# Mutating a nanobody against an antibiotic biosynthesis monooxygenase

The target is an antibiotic biosynthesis monooxygenase from Actinomycetes.

Target sequence: MDQPFTLVGTARPKPERAEELRQLLLSFVEPTRQEPGCLEYHFHEDRDSPGVFVFYEAWRSEEDLNAHLALPHLRDFWQRRMDYLERDLEIRYLTMHSPYQERDSRVSDGATSSSANLPVSQ

Starting nanobody, numbered sequentially along the chain: EVQLVESGGGLVQPGGSLTLSCAASGSTFSIYLMAWYRQAPGKKRELVAGITSRGSTFYMDSVKGRFTISRDNAKNSVYLQMNSLRAEDTAVYYCAAFDVDDPDEDYWGQGTLVTVSS

Here is the predicted structure of the unmutated complex.
Amino acid sequence: MDQPFTLVGTARPKPERAEELRQLLLSFVEPTRQEPGCLEYHFHEDRDSPGVFVFYEAWRSEEDLNAHLALPHLRDFWQRRMDYLERDLEIRYLTMHSPYQERDSRVSDGATSSSANLPVSQ
Amino acid sequence: EVQLVESGGGLVQPGGSLTLSCAASGSTFSIYLMAWYRQAPGKKRELVAGITSRGSTFYMDSVKGRFTISRDNAKNSVYLQMNSLRAEDTAVYYCAAFDVDDPDEDYWGQGTLVTVSS
Repeated sequence: MDQPFTLVGTARPKPERAEELRQLLLSFVEPTRQEPGCLEYHFHEDRDSPGVFVFYEAWRSEEDLNAHLALPHLRDFWQRRMDYLERDLEIRYLTMHSPYQERDSRVSDGATSSSANLPVSQ
Repeated sequence: EVQLVESGGGLVQPGGSLTLSCAASGSTFSIYLMAWYRQAPGKKRELVAGITSRGSTFYMDSVKGRFTISRDNAKNSVYLQMNSLRAEDTAVYYCAAFDVDDPDEDYWGQGTLVTVSS
């Protein structure tokens, strides 16, 4: 069983560069989602701390994340990141203890009894 | 500071094999992610393969099964074994090093030309 390699990253921009950084990081989302190893890639802003950005990422493997980080446009960002950031990126790598379940477009993949039972717990 | 020197490029026939080497000078080689990139004329540079400081490897899909990256920390070297070469593998190949834990600076070699032609 190959559990996804998951992480949560926090970016704290310099106030004067926050909007520029928001647009740059947002521009990474679609290309990243097209990478074969990317399972989930979600860009957020902290609701209680405007201007603080949060990524939630899930990768097929650590090797796939490393391949992503080696892409030329990612290397360009990493070299320049402190031009945008008040402090360096904070990244928490996670161990997934719960089973990873694919969220298919269909509500009940292979199991249609959910309409007769309580919803699957979240 | 790290200096990287590639070698092993040359002319090879389709289906042939070639080993690229990248020698690093610097006392901290073992901490870097090492990667090979290539750039064909008129094209953007693209990632080929990489190997982390801990030895984990990754490859672009078009080279999986044909190319193998390895490192020898005692010799401060990284290698790219290229088998079953095709014309589309023709490019200048660059070695690069970066520290994913403290990525203040990436280091690049000067490149070595690989030409696959009959």

All structures and effects on binding here are computed predictions, so experiments could disagree.

1. What does R54Y+S56Y do in the binder's CDR2 loop, where R54 grazes target E62 and S56 rests against target E63? Prediction: the modelled interface deteriorates, and the starting design remains the reference, the best design so far. The candidate cannot be placed reliably, so its contacts are unknown. Two aromatic rings may be too bulky beside this acidic stretch of helix, though their effects cannot be separated.

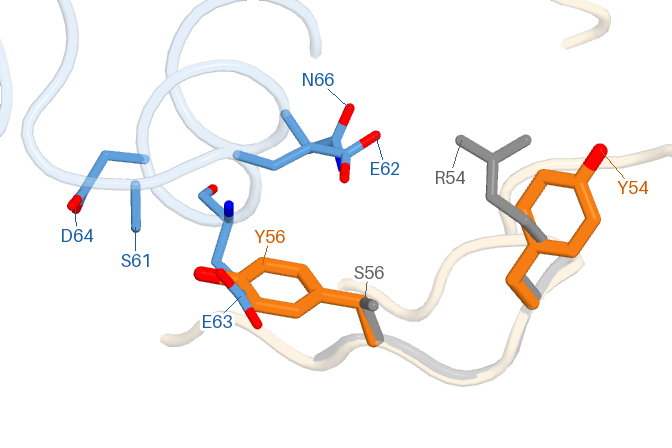
R54Y+S56Y overlaid on the reference pose near target E62, E63 and N66, with old side chains gray, new ones orange and target residues blue. Only one of the repeated predictions is pictured each time, with dashes for its possible hydrogen bonds; the discussion ignores those that don't recur across predictions.

2. In the binder's CDR3 loop, P103 lies against target W78 and makes a backbone hydrogen bond to target R81, while D106 forms a salt bridge with target R75 and a hydrogen bond to target Q79. How does P103Q+D106L fare? Prediction: the modelled interface deteriorates, and the reference stays. Q103 still meets W78 but loses the bond to R81, and L106 only brushes R75. Leucine cannot replace aspartate's polar interactions, which plausibly accounts for part of the loss.

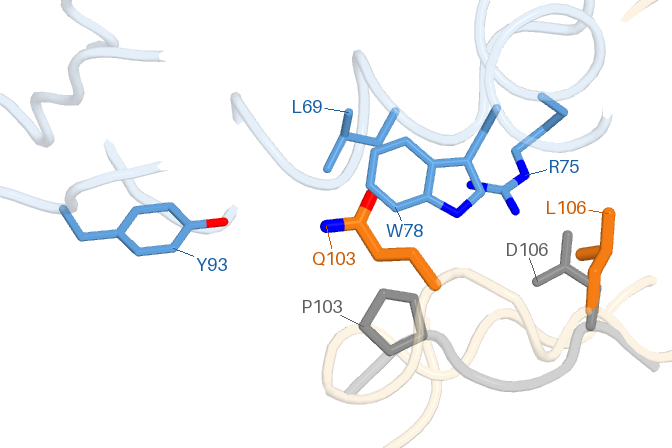
P103Q+D106L near target R75 and W78, with the old binder overlaid on the new pose.

3. What if P103G alone removes the proline ring that sits against target W78? Prediction: the modelled interface improves, and this candidate becomes the reference. G103 makes only light contact with target W78, Q79 and R81, and binder D104 loses its salt bridge to R81. These contacts do not explain the gain. Glycine allows backbone shapes that proline forbids, so the loop may settle with less strain.

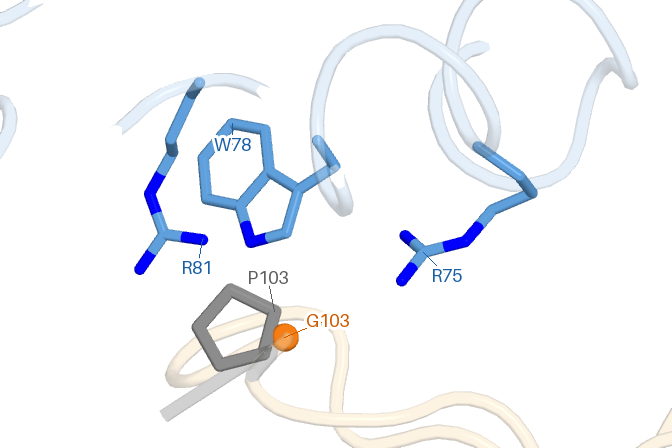
P103G beside target R75, W78 and R81.

4. Binder F58, in CDR2, lies across N66, A67 and A70 on a target helix. What follows from F58R? Prediction: the modelled interface deteriorates sharply, so F58 stays. No dependable pose emerges. The two alanines offer a nonpolar patch, which probably suits a flat phenyl ring much better than a flexible, charged side chain.

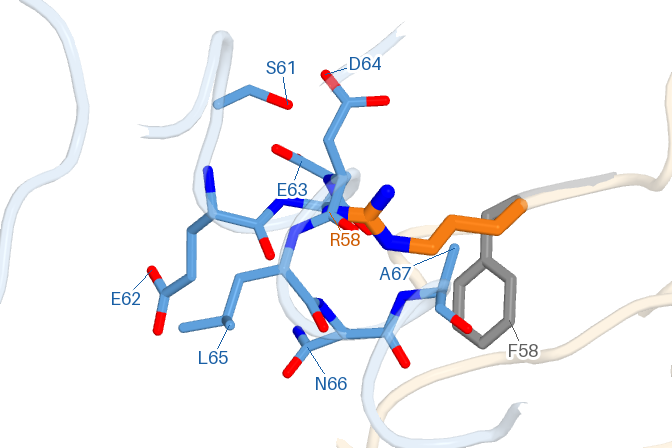
F58R overlaid on the reference pose near target E63, N66 and A67.

5. In the current reference, binder R54 forms a salt bridge with target E62. What is the effect of R54K, which keeps the positive charge? Prediction: the modelled interface is essentially unchanged, and the reference keeps its arginine. K54 has no consistent contact with the target, which suggests that this salt bridge contributes little. Charge pairs often gain little overall when water can satisfy both partners.

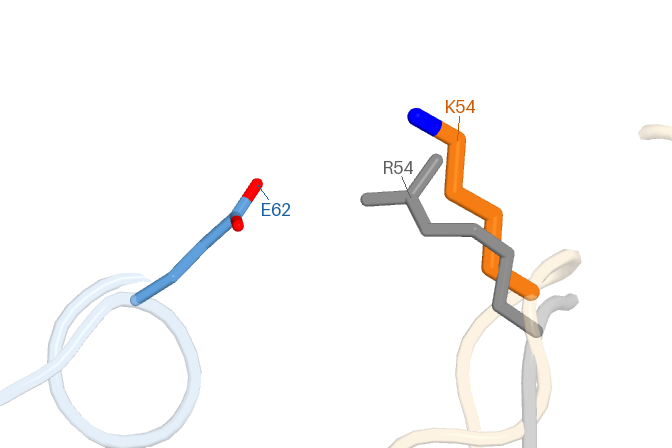
R54K with target E62.

6. Binder F98, in CDR3, presses against target A70 and R75. What happens when F98G takes its side chain away? Prediction: there is a large deterioration in the modelled interface, and the mutation is dropped. The binder's position becomes uncertain. Removing the ring probably leaves a gap over A70 and deprives R75 of a surface to lie against.

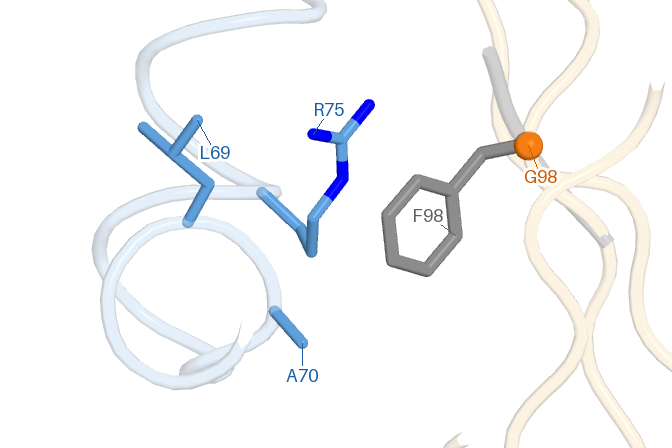
F98G overlaid on the reference pose near target L69, A70 and R75.

7. How about F98Q, which puts a polar amide in place of the ring that meets target A70 and R75? Prediction: the modelled interface deteriorates greatly, leaving F98 in place. Q98 reaches R75 but no longer covers A70. In CDR2, binder T52 also loses contact with target N66, and binder R54 loses its salt bridge to target E62. The ring may therefore help seat the whole binder as well as cover its own patch.

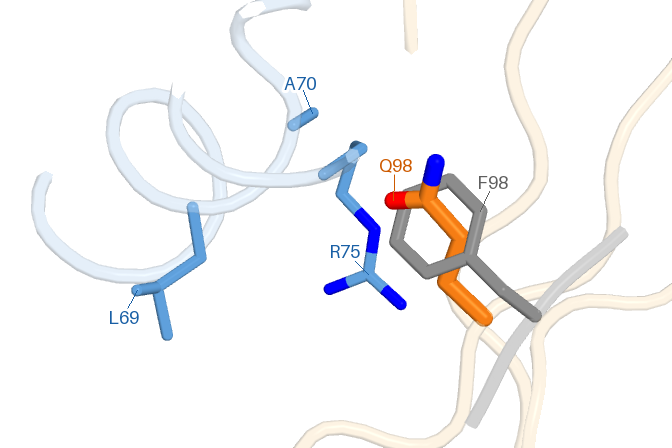
F98Q beside target L69, A70 and R75.

8. Binder F58 covers target N66, A67 and A70, and binder F98 covers target A70 and R75. What does F58P+F98L do by making both smaller while keeping them nonpolar? Prediction: the modelled interface deteriorates severely, and neither mutation is kept. P58 contacts target E63 and A67, giving up N66 and A70, while L98 retains both partners. Reduced coverage of the helix is a likely cause, and proline may also distort the binder's backbone, but neither mutation is isolated here.

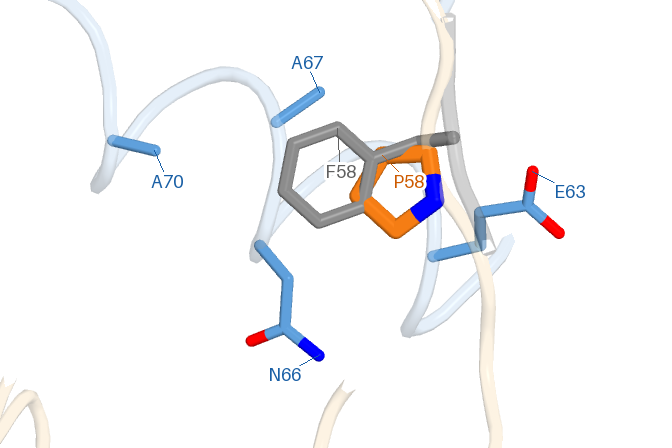
F58P with target E63, N66, A67 and A70.

9. Binder D106 pairs with the charge of target R75 and hydrogen-bonds to target Q79. What comes of D106N, similar in shape but neutral? Prediction: the modelled interface deteriorates, so the aspartate remains. N106 makes a hydrogen bond to R75 in place of the salt bridge and loses Q79, although binder Y37 gains packing against target A70. Because the shape changes so little, the negative charge seems to be what matters.

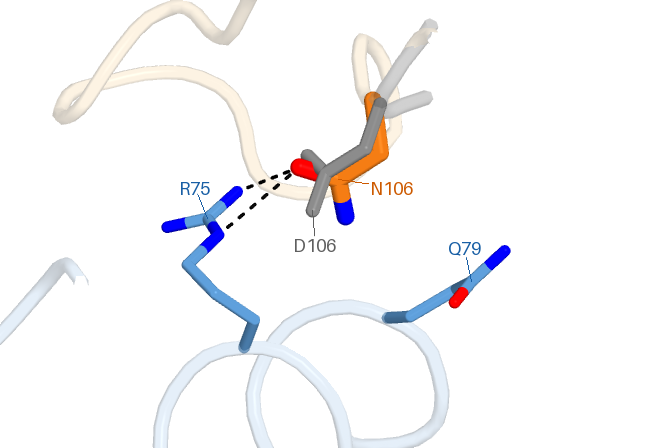
D106N with target R75 and Q79.

10. Binder T52, in CDR2, sits against target N66, while binder E105, in CDR3, skims target Q79. Where does T52Y+E105Q lead? Prediction: this candidate's modelled interface deteriorates steeply, and the reference holds. There is no trustworthy pose from which to read contacts. Tyrosine may crowd the helix where threonine already reaches it, though E105Q could also contribute.

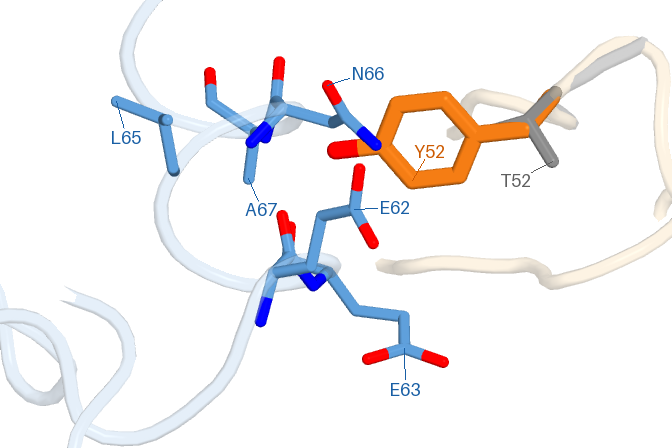
T52Y overlaid on the reference pose near target E62, E63 and N66.

11. F58Y adds a hydroxyl to the binder ring lying over target N66, A67 and A70. How does the interface respond? Prediction: the modelled interface deteriorates sharply, and phenylalanine is retained. The candidate has no reliable placement, so contacts offer no explanation. One possibility is that the ring's tip has neither room nor a hydrogen-bond partner for the hydroxyl, which would make even this conservative mutation costly.

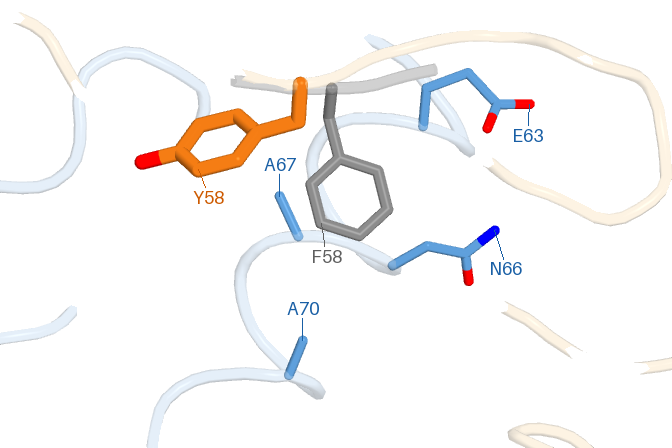
F58Y with target E63, N66, A67 and A70.

12. Binder G103 lightly touches target W78, Q79 and R81. What does G103M bring with its long, nonpolar side chain? Prediction: the modelled interface deteriorates, and glycine stays. M103 rests against W78, as proline and glutamine do in earlier designs, yet glycine ranks above them. Backbone freedom or lack of bulk appears to count for more here than contact with the tryptophan.

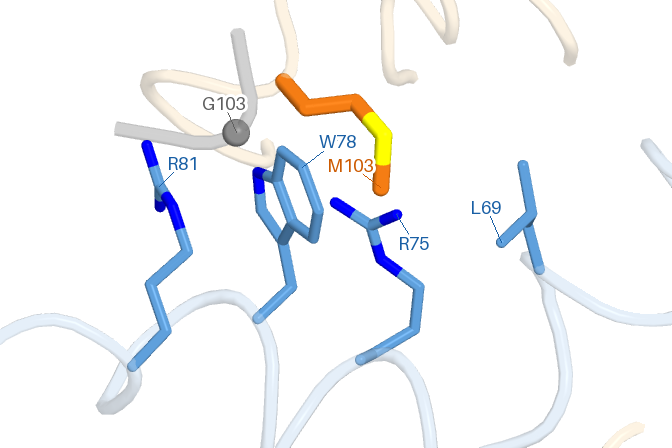
G103M among target L69, R75, W78 and R81.

13. Binder D99, in CDR3, has no persistent contact with the target. What happens when D99E lengthens it by one carbon? Prediction: the modelled interface improves, and D99E joins P103G in the reference. E99 just reaches target R75, and binder framework residue Y37 gains packing against target A70. The direct contact is faint, so the benefit may come from a small adjustment in how the loop sits.

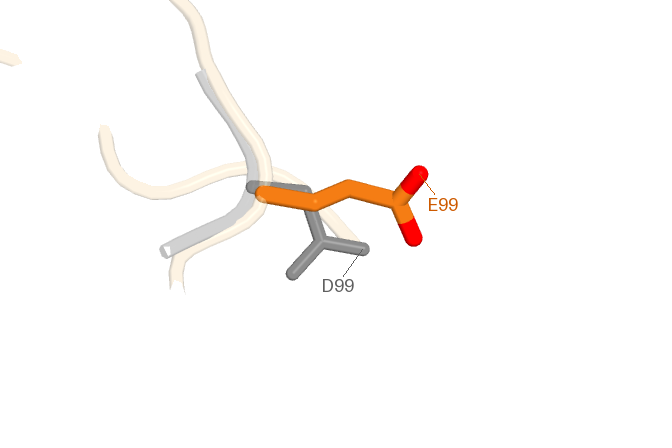
D99E, with no target residue close enough to be drawn.

14. In the binder's CDR2, T52 leans on target N66 and T57 grazes target E63. What is the result of T52S+T57P? Prediction: the pair improves the modelled interface, and both mutations are carried forward. S52 now only brushes N66, and P57 stays in marginal contact with E63, so the contacts do not account for the gain. Serine may ease crowding, or proline may steady the backbone next to binder F58, but neither is tested alone.

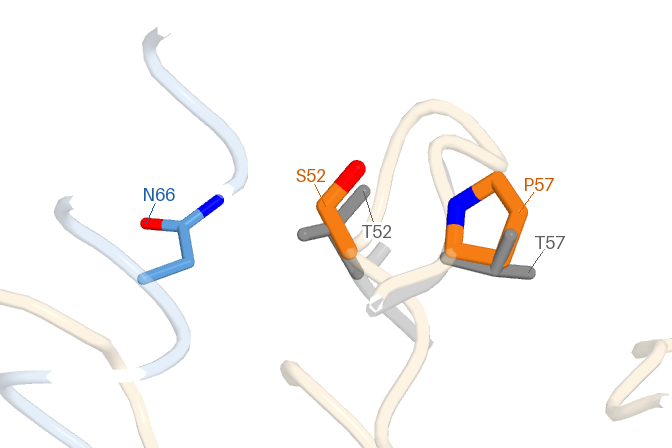
T52S+T57P with target N66.

15. Binder L33, in CDR1, contacts target N66, and binder E99 skims target R75. How does L33F+E99H compare? Prediction: the modelled interface deteriorates, and the pair is set aside. F33 still meets N66, and binder H99 and V100 both make backbone hydrogen bonds to R75. However, binder F58 loses contact with target A70. That lost packing may outweigh the new bonds, though it is unclear which mutation causes it.

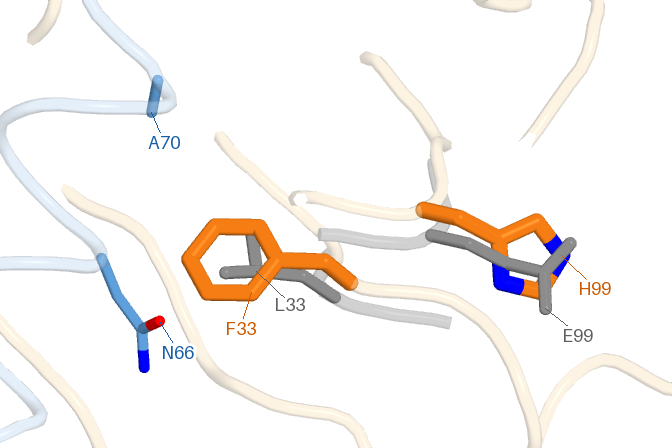
L33F+E99H near target N66 and A70.

16. What does E99L do by replacing the binder's acid at the fringe of target R75 with a nonpolar side chain? Prediction: the modelled interface holds about level, and the reference keeps E99. L99 lightly touches target R75 and W78, while binder F58 loses a contact it has with target E63 in the reference. Since leucine does about as well as glutamate, a negative charge is probably not essential at this position.

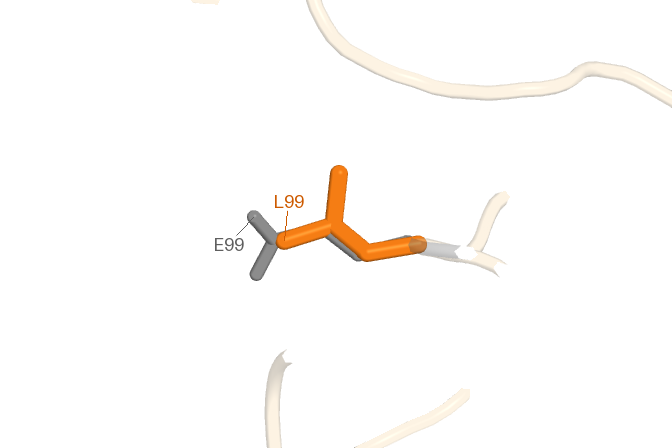
E99L, with no target residue near enough to appear.

17. Binder F58 spans target E63, N66, A67 and A70 in the reference, while binder E105 has no stable target contact. What comes of F58L+E105I? Prediction: the modelled interface deteriorates heavily, and the reference stands. The candidate cannot be positioned with confidence. E105I may play a part, but the result matches every other replacement of F58 and suggests that leucine cannot stand in for the broad, flat ring.

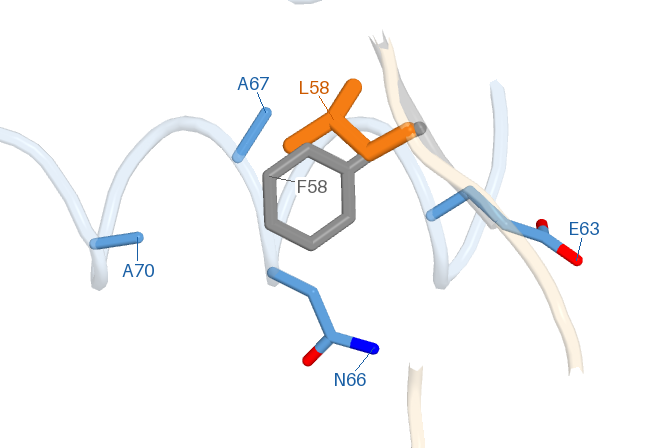
F58L overlaid on the reference pose near target E63, N66, A67 and A70.

The best design overall is candidate 14, which carries T52S+T57P+D99E+P103G. Its modelled interface is greatly improved over the start and is predicted with confidence.

Final sequence: EVQLVESGGGLVQPGGSLTLSCAASGSTFSIYLMAWYRQAPGKKRELVAGISSRGSPFYMDSVKGRFTISRDNAKNSVYLQMNSLRAEDTAVYYCAAFEVDDGDEDYWGQGTLVTVSS

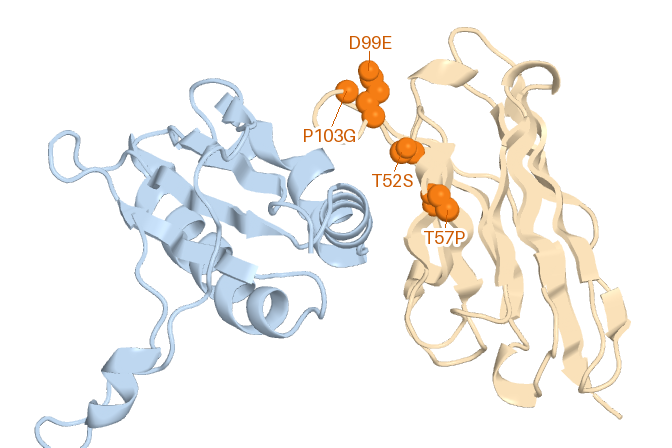
The whole final complex, with the target pale blue, the binder pale orange and the side chains that differ from the start as orange spheres.

For this target, the predictions favor a binder that covers the helical surface around target A70 with nonpolar side chains. Phenylalanine is preferred at both binder positions 58 and 98, and every candidate that replaces either one fares far worse. In the final model, binder L33 rests on target N66, binder L47 covers target A67, A70 and L71, and binder Y37 hydrogen-bonds to the backbone of target A70 while lying against target P72. Y37 and L47 are never varied, so their preferences remain open.

Among the polar contacts, the predictions most clearly favor aspartate at binder position 106, facing target R75 and Q79. The salt bridge from binder R54 to target E62 looks dispensable. Hydrogen bonds from binder S56 to target E63 and from binder D101 to target Y93 complete the modelled interface, though neither is tested on its own.

Around these contacts, the favored binder has glycine at 103, glutamate or leucine at 99, and serine at 52 together with proline at 57. The predictions argue against altering either phenylalanine, neutralizing D106 or putting a large side chain at 103. Less certainly, because the evidence comes from paired mutations, they also discourage new aromatic rings at binder positions 33, 52, 54 and 56.